The target is RAD52 motif-containing protein 1.

Target sequence: MSLPDTEVLDFKTPMENHKTLFIWNILPNRSEEAVYDLVFKAFSALGLLYLVRVFRNAAGCQPGFYAVVKFYSGSDATRARDATHGRCLFQEVPLKVRICTKQHRGPSFQGQKLTLNSSKCQEVANYYLGFNGWSSHIITLQNISDMEDFDDDAQQMTTAQTKCIKYLCVMEIQFTKHMMCCRGVGLSEELVQDGTDPLNYVLKVGRAQKSATQKAMSDAFQKILLVVLGNGKVFVQRSSELEELDSIIEEELHTQLQVNSVSLSQSECENLSDFSFDTGTMEGIEK

Starting minibinder sequence: SGYLKKLFDKGDSDENEKKAEEVLSTQPFLRKYAKELAKLIKEQKEREVAIIGGKALLENPDREDEVEEEIAILFEIFRIIFRLN

The predicted pose of the binder on its target:
Amino acid sequence: MSLPDTEVLDFKTPMENHKTLFIWNILPNRSEEAVYDLVFKAFSALGLLYLVRVFRNAAGCQPGFYAVVKFYSGSDATRARDATHGRCLFQEVPLKVRICTKQHRGPSFQGQKLTLNSSKCQEVANYYLGFNGWSSHIITLQNISDMEDFDDDAQQMTTAQTKCIKYLCVMEIQFTKHMMCCRGVGLSEELVQDGTDPLNYVLKVGRAQKSATQKAMSDAFQKILLVVLGNGKVFVQRSSELEELDSIIEEELHTQLQVNSVSLSQSECENLSDFSFDTGTMEGIEK
Amino acid sequence: SGYLKKLFDKGDSDENEKKAEEVLSTQPFLRKYAKELAKLIKEQKEREVAIIGGKALLENPDREDEVEEEIAILFEIFRIIFRLN
């Protein structure tokens, strides 16, 4: 295996076929759940996995299983195929492994830039940057239910007795080694009927706040590219395509939020506090 | 830095490409890629620019901090020209 080339990763769903492995010739001597665990363990050791699925062979075919494994990195997928094809990893006979070559995505593939949710973004960031390589904090988390200046997404009241709880979150993510940061914005809403008891109301407020926060984190990571070097090192590059959105967010904060000329400007990312919450540490992700 | 912003003019794509090449030609680790990078910046091919930055890092493993400073300049130029277009 030659040294892998430099690869650029983003925080979107990996759609490329060359990141997907098709695995077959899996013996039927274990349950589907056991096969899943074995496949996951074997291939997660070779790179970060986006997807593992195990299927039973079709009726009328030889009994057994096949699996689909998708990596975030095409280089990892190639190395994994080379390391596993023809090997007797967790069974007595060799596995067969092939890189997927079939393209079923239509002309709208580039238009379907499916973003990773906040959990997946944290998983990727922890894997490539390490749990100490990045951190996040909330710049603002504000109830905006009564603001008419926002887009009309929340104007759709389904009934005369339904109210909309809306939250706006602005989150900043710092990248420790690179002395850089980026911001993301998340908007959320929850519908609450008149007469909702106080406990259910509080729970819906909590869900709206959490949803806005998660969306803000995912949005912030969309502005980041990970440059994975062939020697295993990673550096972070801010995507210029989305930098204009940061300027718009700053103007929106100035005009729409209560916080006026705040000490929390975007230029103060170097002054961020030592927030005590972990920087997105995720247990067991590397398995 | 702010001085790079003053080098580039809105709507003058060919001149901006030459200016980008000139700046990158002064960078010891990126100068062999300066013409290719300037063209990629004009074409707004950010991923391809990042890949060349990564090549420079791989070629100079003992000088990573110096190469990273040049990559920072490279992407500042990219961002300035991107905003002008």
């Amino acid at each position: 295996m030659s040294l892998p080339d430099t690869e650029v990763l983003d925080f979107k769903t990996p759609m490329e076929n060359h990141k997907t492995l098709f695995i077959w010739n899996i013996l039927p001597n274990r349950s589907e759940e056991a096969v899943y665990d074995l496949v996951f363990k074997a291939f997660s050791a070779l790179g970060l996995l986006y997807l593992v699925r195990v299927f039973r062979n079709a009726a009328g075919c030889q009994p057994g299983f096949y699996a689909v494994v998708k990596f975030y990195s095409g280089s990892d997928a190639t190395r994994a195929r080379d390391a596993t094809h023809g090997r007797c990893l967790f069974q007595e006979v060799p596995l067969k492994v092939r890189i997927c070559t079939k393209q079923h995505r239509g002309p709208s593939f580039q238009g379907q830039k499916l973003t990773l949710n906040s959990s997946k973004c944290q998983e990727v960031a922890n894997y490539y940057l390490g749990f100490n390589g990045w951190s996040s904090h909330i710049i603002t988390l504000q109830n905006i239910s009564d603001m008419e200046d926002f887009d009309d997404d929340a104007q759709q009241m389904t009934t005369a007795q339904t109210k909309c709880i809306k939250y706006l979150c602005v989150m900043e993510i710092q990248f420790t080694k690179h002395m850089m940061c980026c911001r993301g914005v998340g908007l959320s809403e929850e519908l609450v009927q008149d007469g909702t008891d106080p406990l259910n109301y509080v729970l819906k407020v909590g869900r709206a706040q959490k949803s806005a926060t998660q969306k803000a984190m995912s949005d912030a990571f969309q502005k980041i590219l990970l440059v994975v070097l062939g020697n295993g090192k990673v550096f972070v590059q801010r995507s210029s395509e989305l930098e204009e959105l940061d300027s718009i967010i700053e103007e929106e904060l100035h005009t729409q939020l209560q916080v006026n000329s705040v000490s929390l400007s975007q230029s103060e990312c170097e002054n961020l506090s030592d927030f005590s919450f972990d920087t997105g540490t995720m247990e067991g992700i590397e398995k | 830095s702010g001085y790079l912003k003053k080098l580039f003019d809105k709507g003058d794509s060919d001149e901006n490409e030459k200016k980008a090449e000139e700046v990158l030609s002064t960078q010891p680790f990126l100068r062999k890629y300066a013409k290719e990078l300037a063209k990629l910046i004009k074409e707004q091919k950010e991923r391809e620019v990042a890949i060349i930055g990564g090549k420079a890092l791989l070629e100079n493993p003992d000088r990573e901090d110096e190469v990273e400073e040049e990559i920072a300049i490279l992407f500042e130029i990219f961002r300035i020209i991107f905003r002008l277009n």

All structures here are computed, so every effect on binding is a prediction rather than a measurement.

## Mutant 1: A50L

Ala50, in the binder's fourth helix, only grazes the target's Val8, Val227 and Phe235. What happens when it becomes leucine?

Result: The calculation favors A50L, and this mutant becomes the baseline. Leu50 packs against target Val8, Leu225, Val227 and Gln237. The longer side chain probably fills space over these largely nonpolar strand residues that alanine leaves empty.

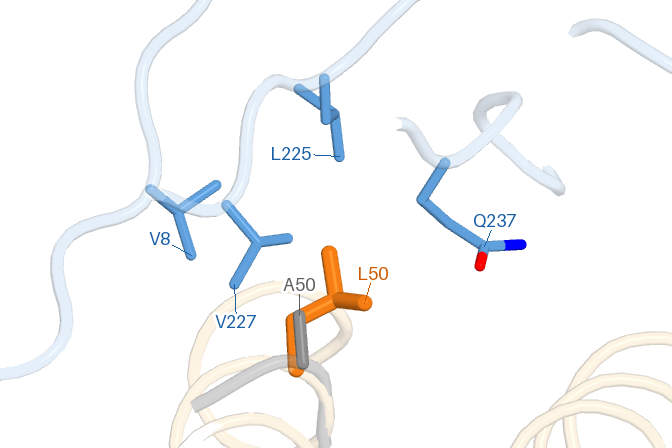
A50L, with the old side chain in gray, the new one in orange, and target Val8, Leu225, Val227 and Gln237 in blue. These views use one predicted model apiece and draw its polar contacts as dashes; the discussion ignores those that don't recur across predictions.

## Mutant 2: I51W

The binder's next residue, Ile51, lightly touches target Thr6 and Val8. How does tryptophan fare in its place?

Result: I51W is predicted to weaken binding greatly, so Ile51 stays. Trp51 rests on target Thr6 and hydrogen-bonds to its backbone, but binder Arg47 loses its packing against target Val8. The bulky ring seems to disturb a neighbor's more valuable contact.

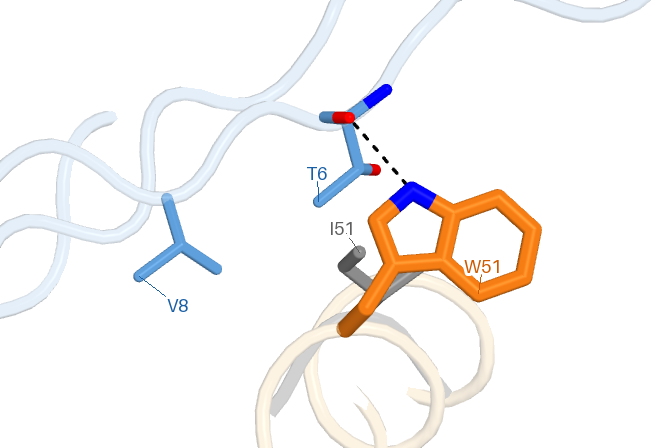
I51W beside target Thr6 and Val8.

## Mutant 3: E64K

Glu64, in the binder's fifth helix, lies against target Lys233 and forms a salt bridge with it. What does reversing its charge do?

Result: E64K is disfavored by the calculation and is dropped. Lys64 makes no lasting contact with the target, and the lost pairing of opposite charges is the likely cost.

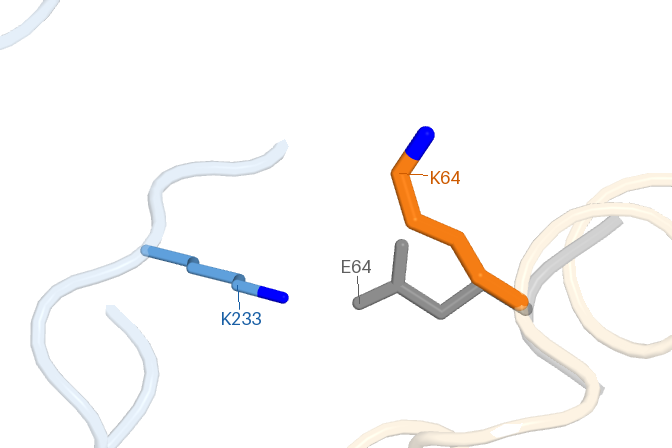
E64K with target Lys233.

## Mutant 4: F75M

Further along the fifth helix, binder Phe75 rests on target Gln237. How does a flexible methionine compare with the rigid ring?

Result: F75M is predicted to strengthen binding and joins A50L in the baseline. Met75 merely brushes target Gln237 and Ser240. However, Ser240 gains packing from binder Glu46 and a hydrogen bond from binder Arg79, while binder Leu50 loses its packing on target Val8 and Leu225. The slimmer side chain may let the helices settle closer around Ser240.

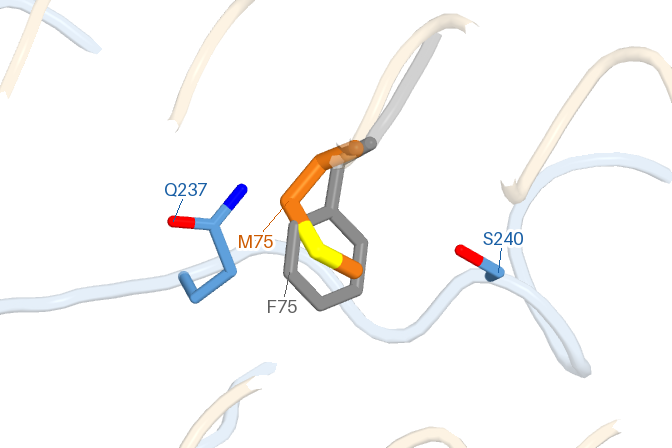
F75M near target Gln237 and Ser240.

## Mutant 5: K55H

Lys55, in the binder's fourth helix, makes marginal contact with target Thr6. What follows from putting histidine there?

Result: Predicted binding is about the same, and the baseline keeps Lys55. His55 packs against target Leu3, and binder Leu50 regains target Val8, but these added contacts bring no clear benefit.

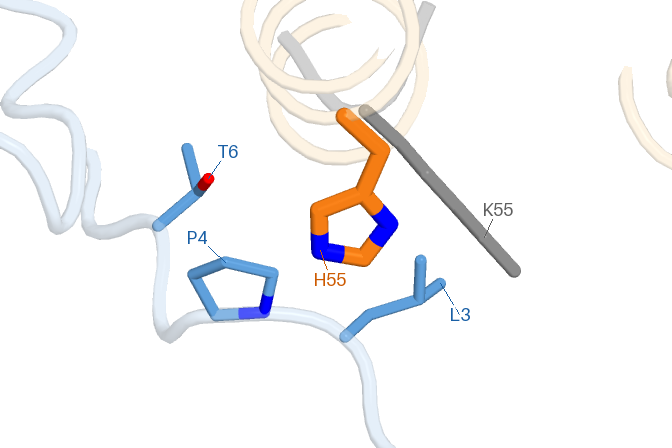
K55H with target Leu3, Pro4 and Thr6.

## Mutant 6: F82Y

Near the end of the fifth helix, binder Phe82 leans on target Glu241. What is the effect of adding a hydroxyl to the ring?

Result: The calculation is essentially indifferent, so Phe82 remains. Tyr82 leans on the same glutamate, and its hydroxyl appears to find no partner.

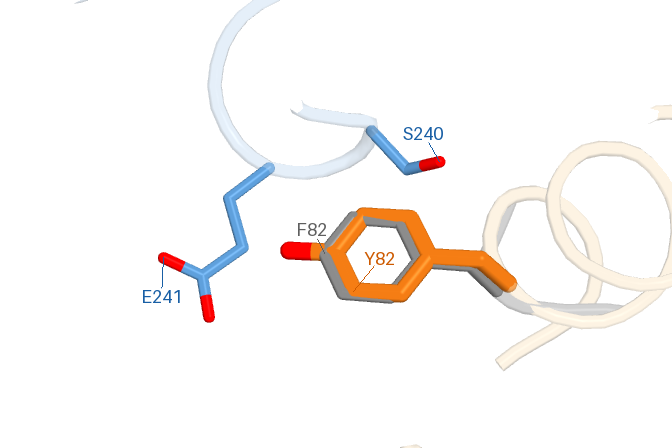
F82Y beside target Ser240 and Glu241.

## Mutant 7: R83Y

Binder Arg83 forms a salt bridge with target Glu243. What if an uncharged tyrosine replaces it?

Result: R83Y leaves predicted binding about level and is not adopted. Tyr83 gives up the bridge and packs against target Glu244. Either the new contact offsets the loss, or this bridge contributes little.

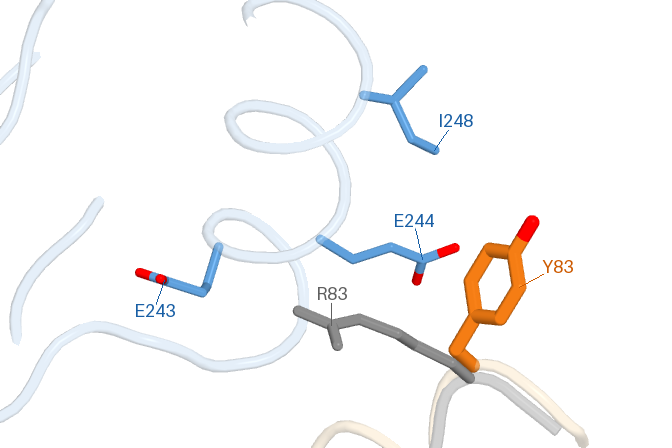
R83Y with target Glu243, Glu244 and Ile248.

## Mutant 8: E68M+F78Y

In the binder's fifth helix, Glu68 lies against target Phe235 and Phe78 against target Ser240. How do methionine at 68 and tyrosine at 78 fare together?

Result: The pair is favored by the calculation, and both substitutions enter the baseline. Each new residue keeps its predecessor's partner, and binder Ile51 now packs against target Thr6. Methionine plausibly suits an aromatic neighbor better than a charged glutamate does, and tyrosine may suit the polar surroundings of Ser240. Neither is tested alone, so the credit cannot be divided.

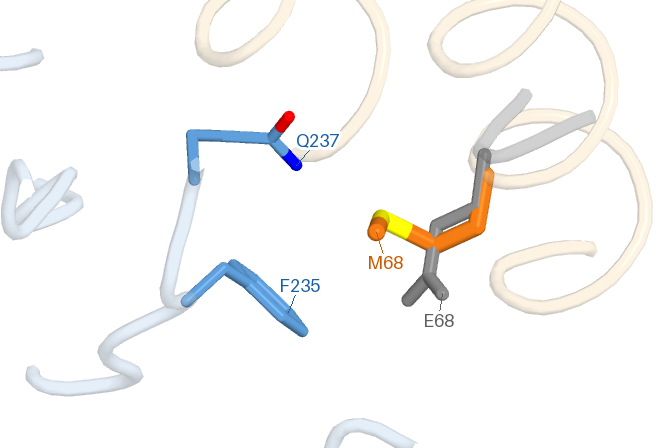
E68M near target Phe235 and Gln237.

## Mutant 9: R83K

In this baseline, binder Arg83 only just reaches target Glu243. Does lysine, shorter but still positive, change anything?

Result: The prediction hardly moves, and Arg83 is retained. Lys83 has no stable target contact, which suggests that this position carries little of the interface.

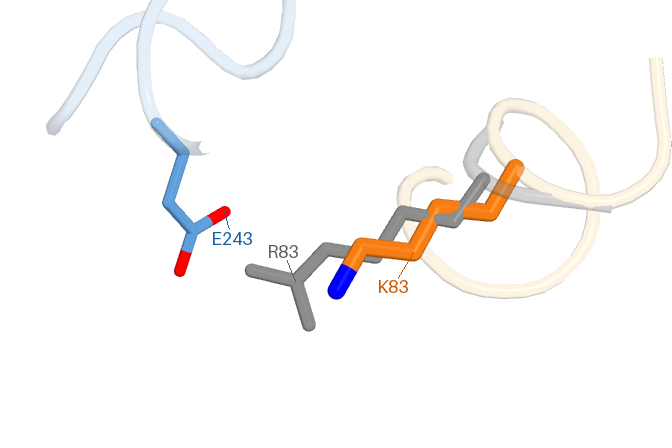
R83K with target Glu243.

## Mutant 10: F82K

Binder Phe82 still rests on the negatively charged target Glu241. What does a positive lysine do here?

Result: F82K is roughly neutral in the calculation, so the baseline stands. Lys82 lies along target Ser240 and Glu241 without forming a salt bridge. Its hydrocarbon stem may simply stand in for the ring.

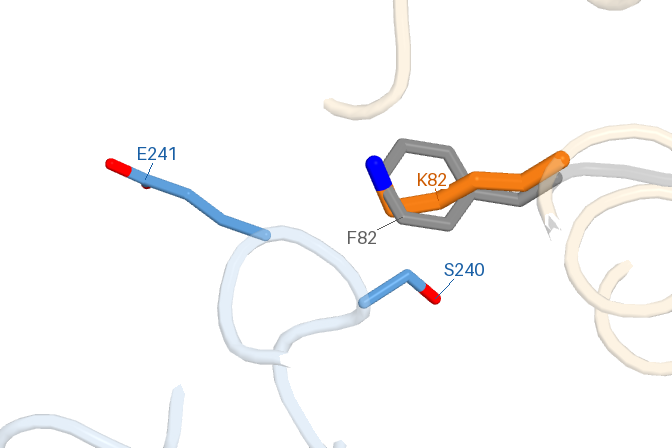
F82K beside target Ser240 and Glu241.

## Mutant 11: R47E

Arg47, in the binder's fourth helix, packs against target Val8 and Asp10 and forms a salt bridge with Asp10. It also sits near the target's positive Lys113. How does a switch to glutamate play out?

Result: The calculation strongly disfavors R47E, and it is discarded. The binder adopts a different pose, in which Glu47 packs against target Arg53 and forms a salt bridge with it. Repulsion from Asp10 probably undermines the original arrangement.

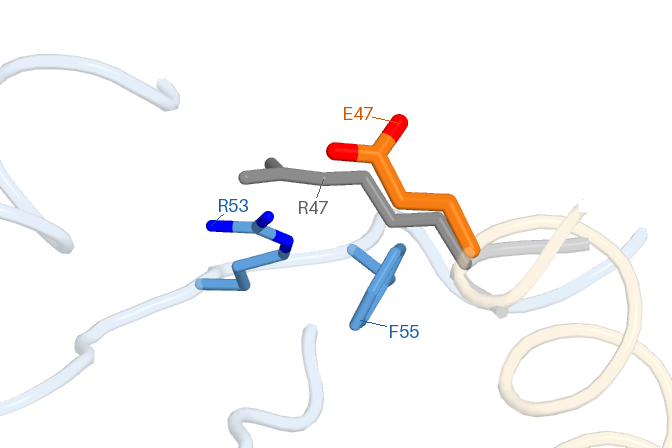
R47E with target Arg53 and Phe55, the baseline binder superimposed on the mutant's pose.

## Mutant 12: R47A

Alanine removes the charge and most of the side chain with which binder Arg47 meets target Val8 and Asp10. What is the consequence?

Result: Binding is predicted to weaken sharply, so Arg47 stays. Ala47 holds no steady contact, the binder shifts, and its Ile51 loses the packing on target Thr6. Since alanine cannot repel Asp10 by charge, arginine's own contacts appear to help anchor the binder.

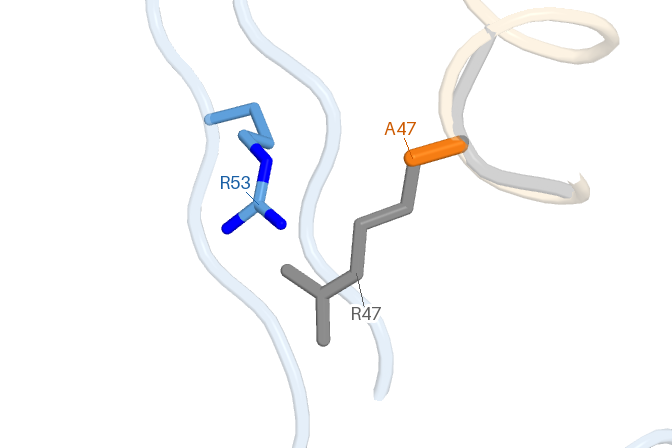
R47A with target Arg53, the baseline binder superimposed on the mutant's pose.

## Mutant 13: F82R

Arginine offers length, positive charge and several hydrogen-bond donors. How does it compare with binder Phe82 against target Glu241?

Result: The two come out about even in the calculation, and Phe82 is kept. Arg82 packs against target Ser240 and Glu241 and hydrogen-bonds to the Ser240 backbone. Together with tyrosine and lysine, it suggests that various large side chains serve equally here.

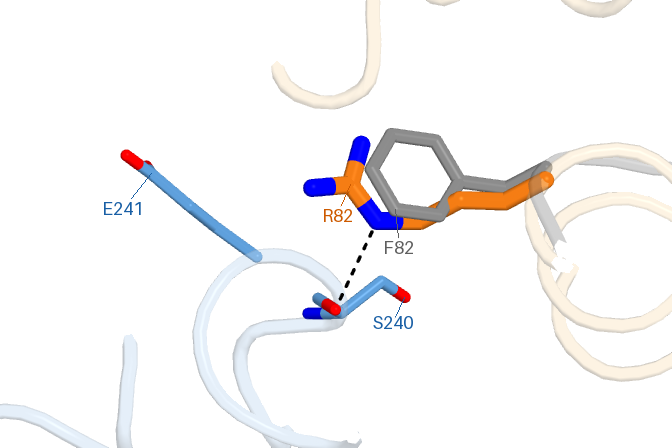
F82R with target Ser240 and Glu241, the baseline binder overlaid on the mutant's pose.

## Mutant 14: G54I

Gly54, in the binder's fourth helix, makes glancing contact with target Thr6 and Leu229. What happens when it gains the branched side chain of isoleucine?

Result: G54I is heavily disfavored by the calculation and is rejected. The binder cannot be placed reliably, so no new contacts can be assigned. The helix may pass too close to the target to accommodate isoleucine.

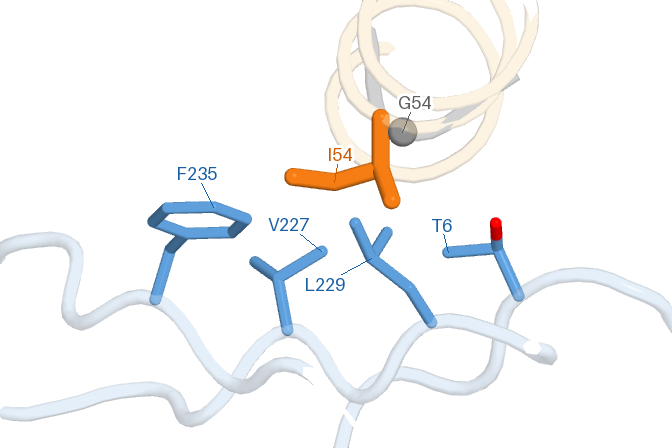
G54I overlaid on the baseline pose, with target Thr6, Val227, Leu229 and Phe235.

## Mutant 15: R47K

Binder Arg47 touches target Val8 and pairs with target Asp10. How does lysine perform in that role?

Result: Predicted binding is nearly unchanged, and the baseline keeps arginine. Lys47 reproduces the packing and the salt bridge, still close to target Lys113. Set beside glutamate and alanine, this points to a need for a long, positive side chain.

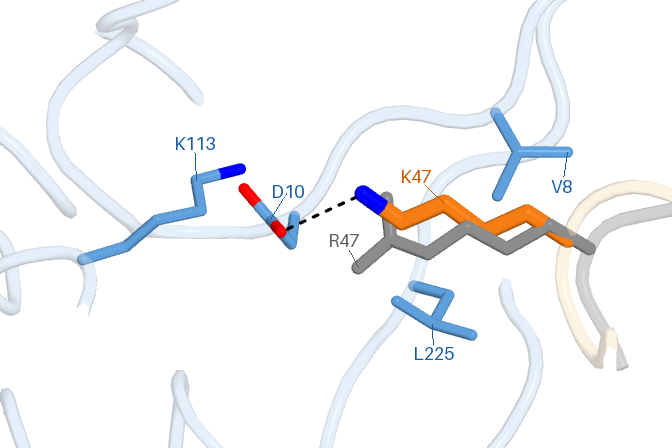
R47K among target Val8, Asp10, Lys113 and Leu225.

## Mutant 16: G54L

Leucine branches further from the backbone than isoleucine and generally suits helices better. What does it do in place of binder Gly54, which skims target Thr6 and Leu229?

Result: G54L is predicted to weaken binding severely, and Gly54 remains. Again no dependable pose emerges. The similar outcome for two differently branched residues suggests that bulk is the problem.

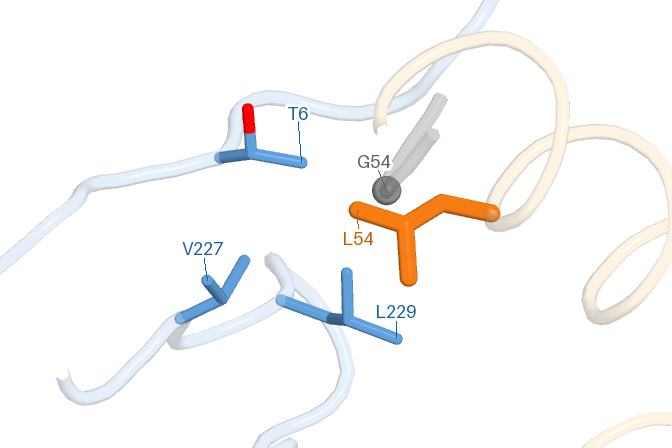
G54L near target Thr6, Val227 and Leu229.

## Mutant 17: Q44R

Gln44 sits in a binder loop and has no consistent contact with the target. Does arginine make a difference?

Result: The calculation shows no real preference, and Q44R is left out. Arg44 also finds no steady partner, presumably because it lies too far from the target.

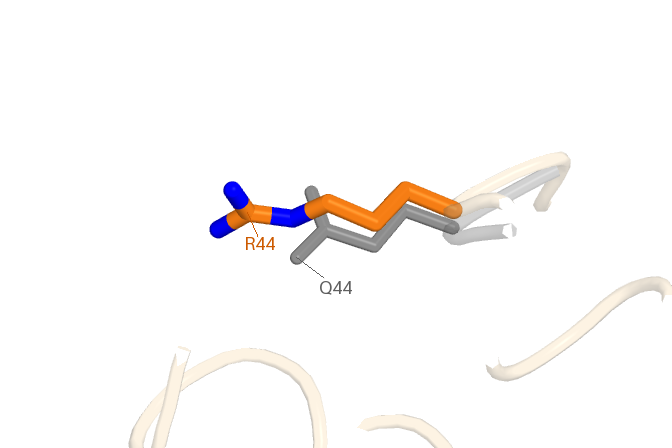
Q44R, with no target residue near enough to be shown.

## What the predictions favor

The best design carries A50L+E68M+F75M+F78Y and is predicted to bind far more strongly than the starting design.

Final sequence: SGYLKKLFDKGDSDENEKKAEEVLSTQPFLRKYAKELAKLIKEQKEREVLIIGGKALLENPDREDEVMEEIAILMEIYRIIFRLN

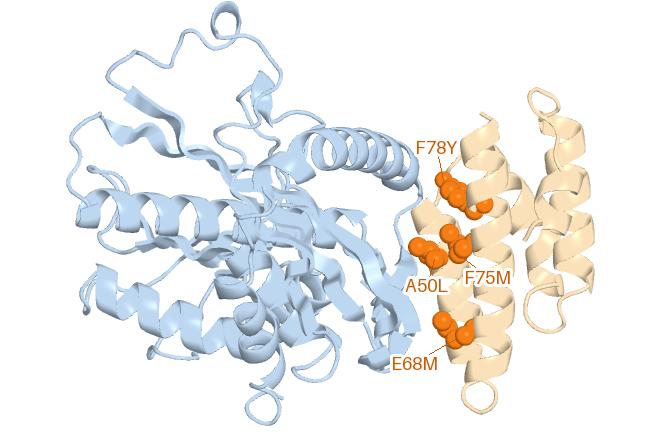
The final complex, with the target in pale blue, the binder in pale orange and the substituted side chains as orange spheres.

The binder's fourth and fifth helices carry the modeled interface. The predictions favor a long, positive residue at binder position 47, either arginine or lysine, facing target Asp10, and glutamate at 64 facing target Lys233.

Over the target's strands they favor nonpolar side chains of moderate size: binder Leu50 against Val227 and Gln237, and binder Ile51 against Thr6. Methionine is preferred to phenylalanine at binder position 75, while Met68 and Tyr78 are supported only as a pair.

Other contacts are present but untested. Binder Leu57 and Leu58 cover target Leu229, binder Glu46 hydrogen-bonds to target Ser240, and binder Arg79 pairs with target Glu243. Binder positions 44, 55, 82 and 83 tolerate the substitutions tried, with no clear gain.

In the binder, the predictions argue against removing or reversing the charge at 47, reversing it at 64, placing tryptophan at 51, or replacing Gly54 with a bulky residue.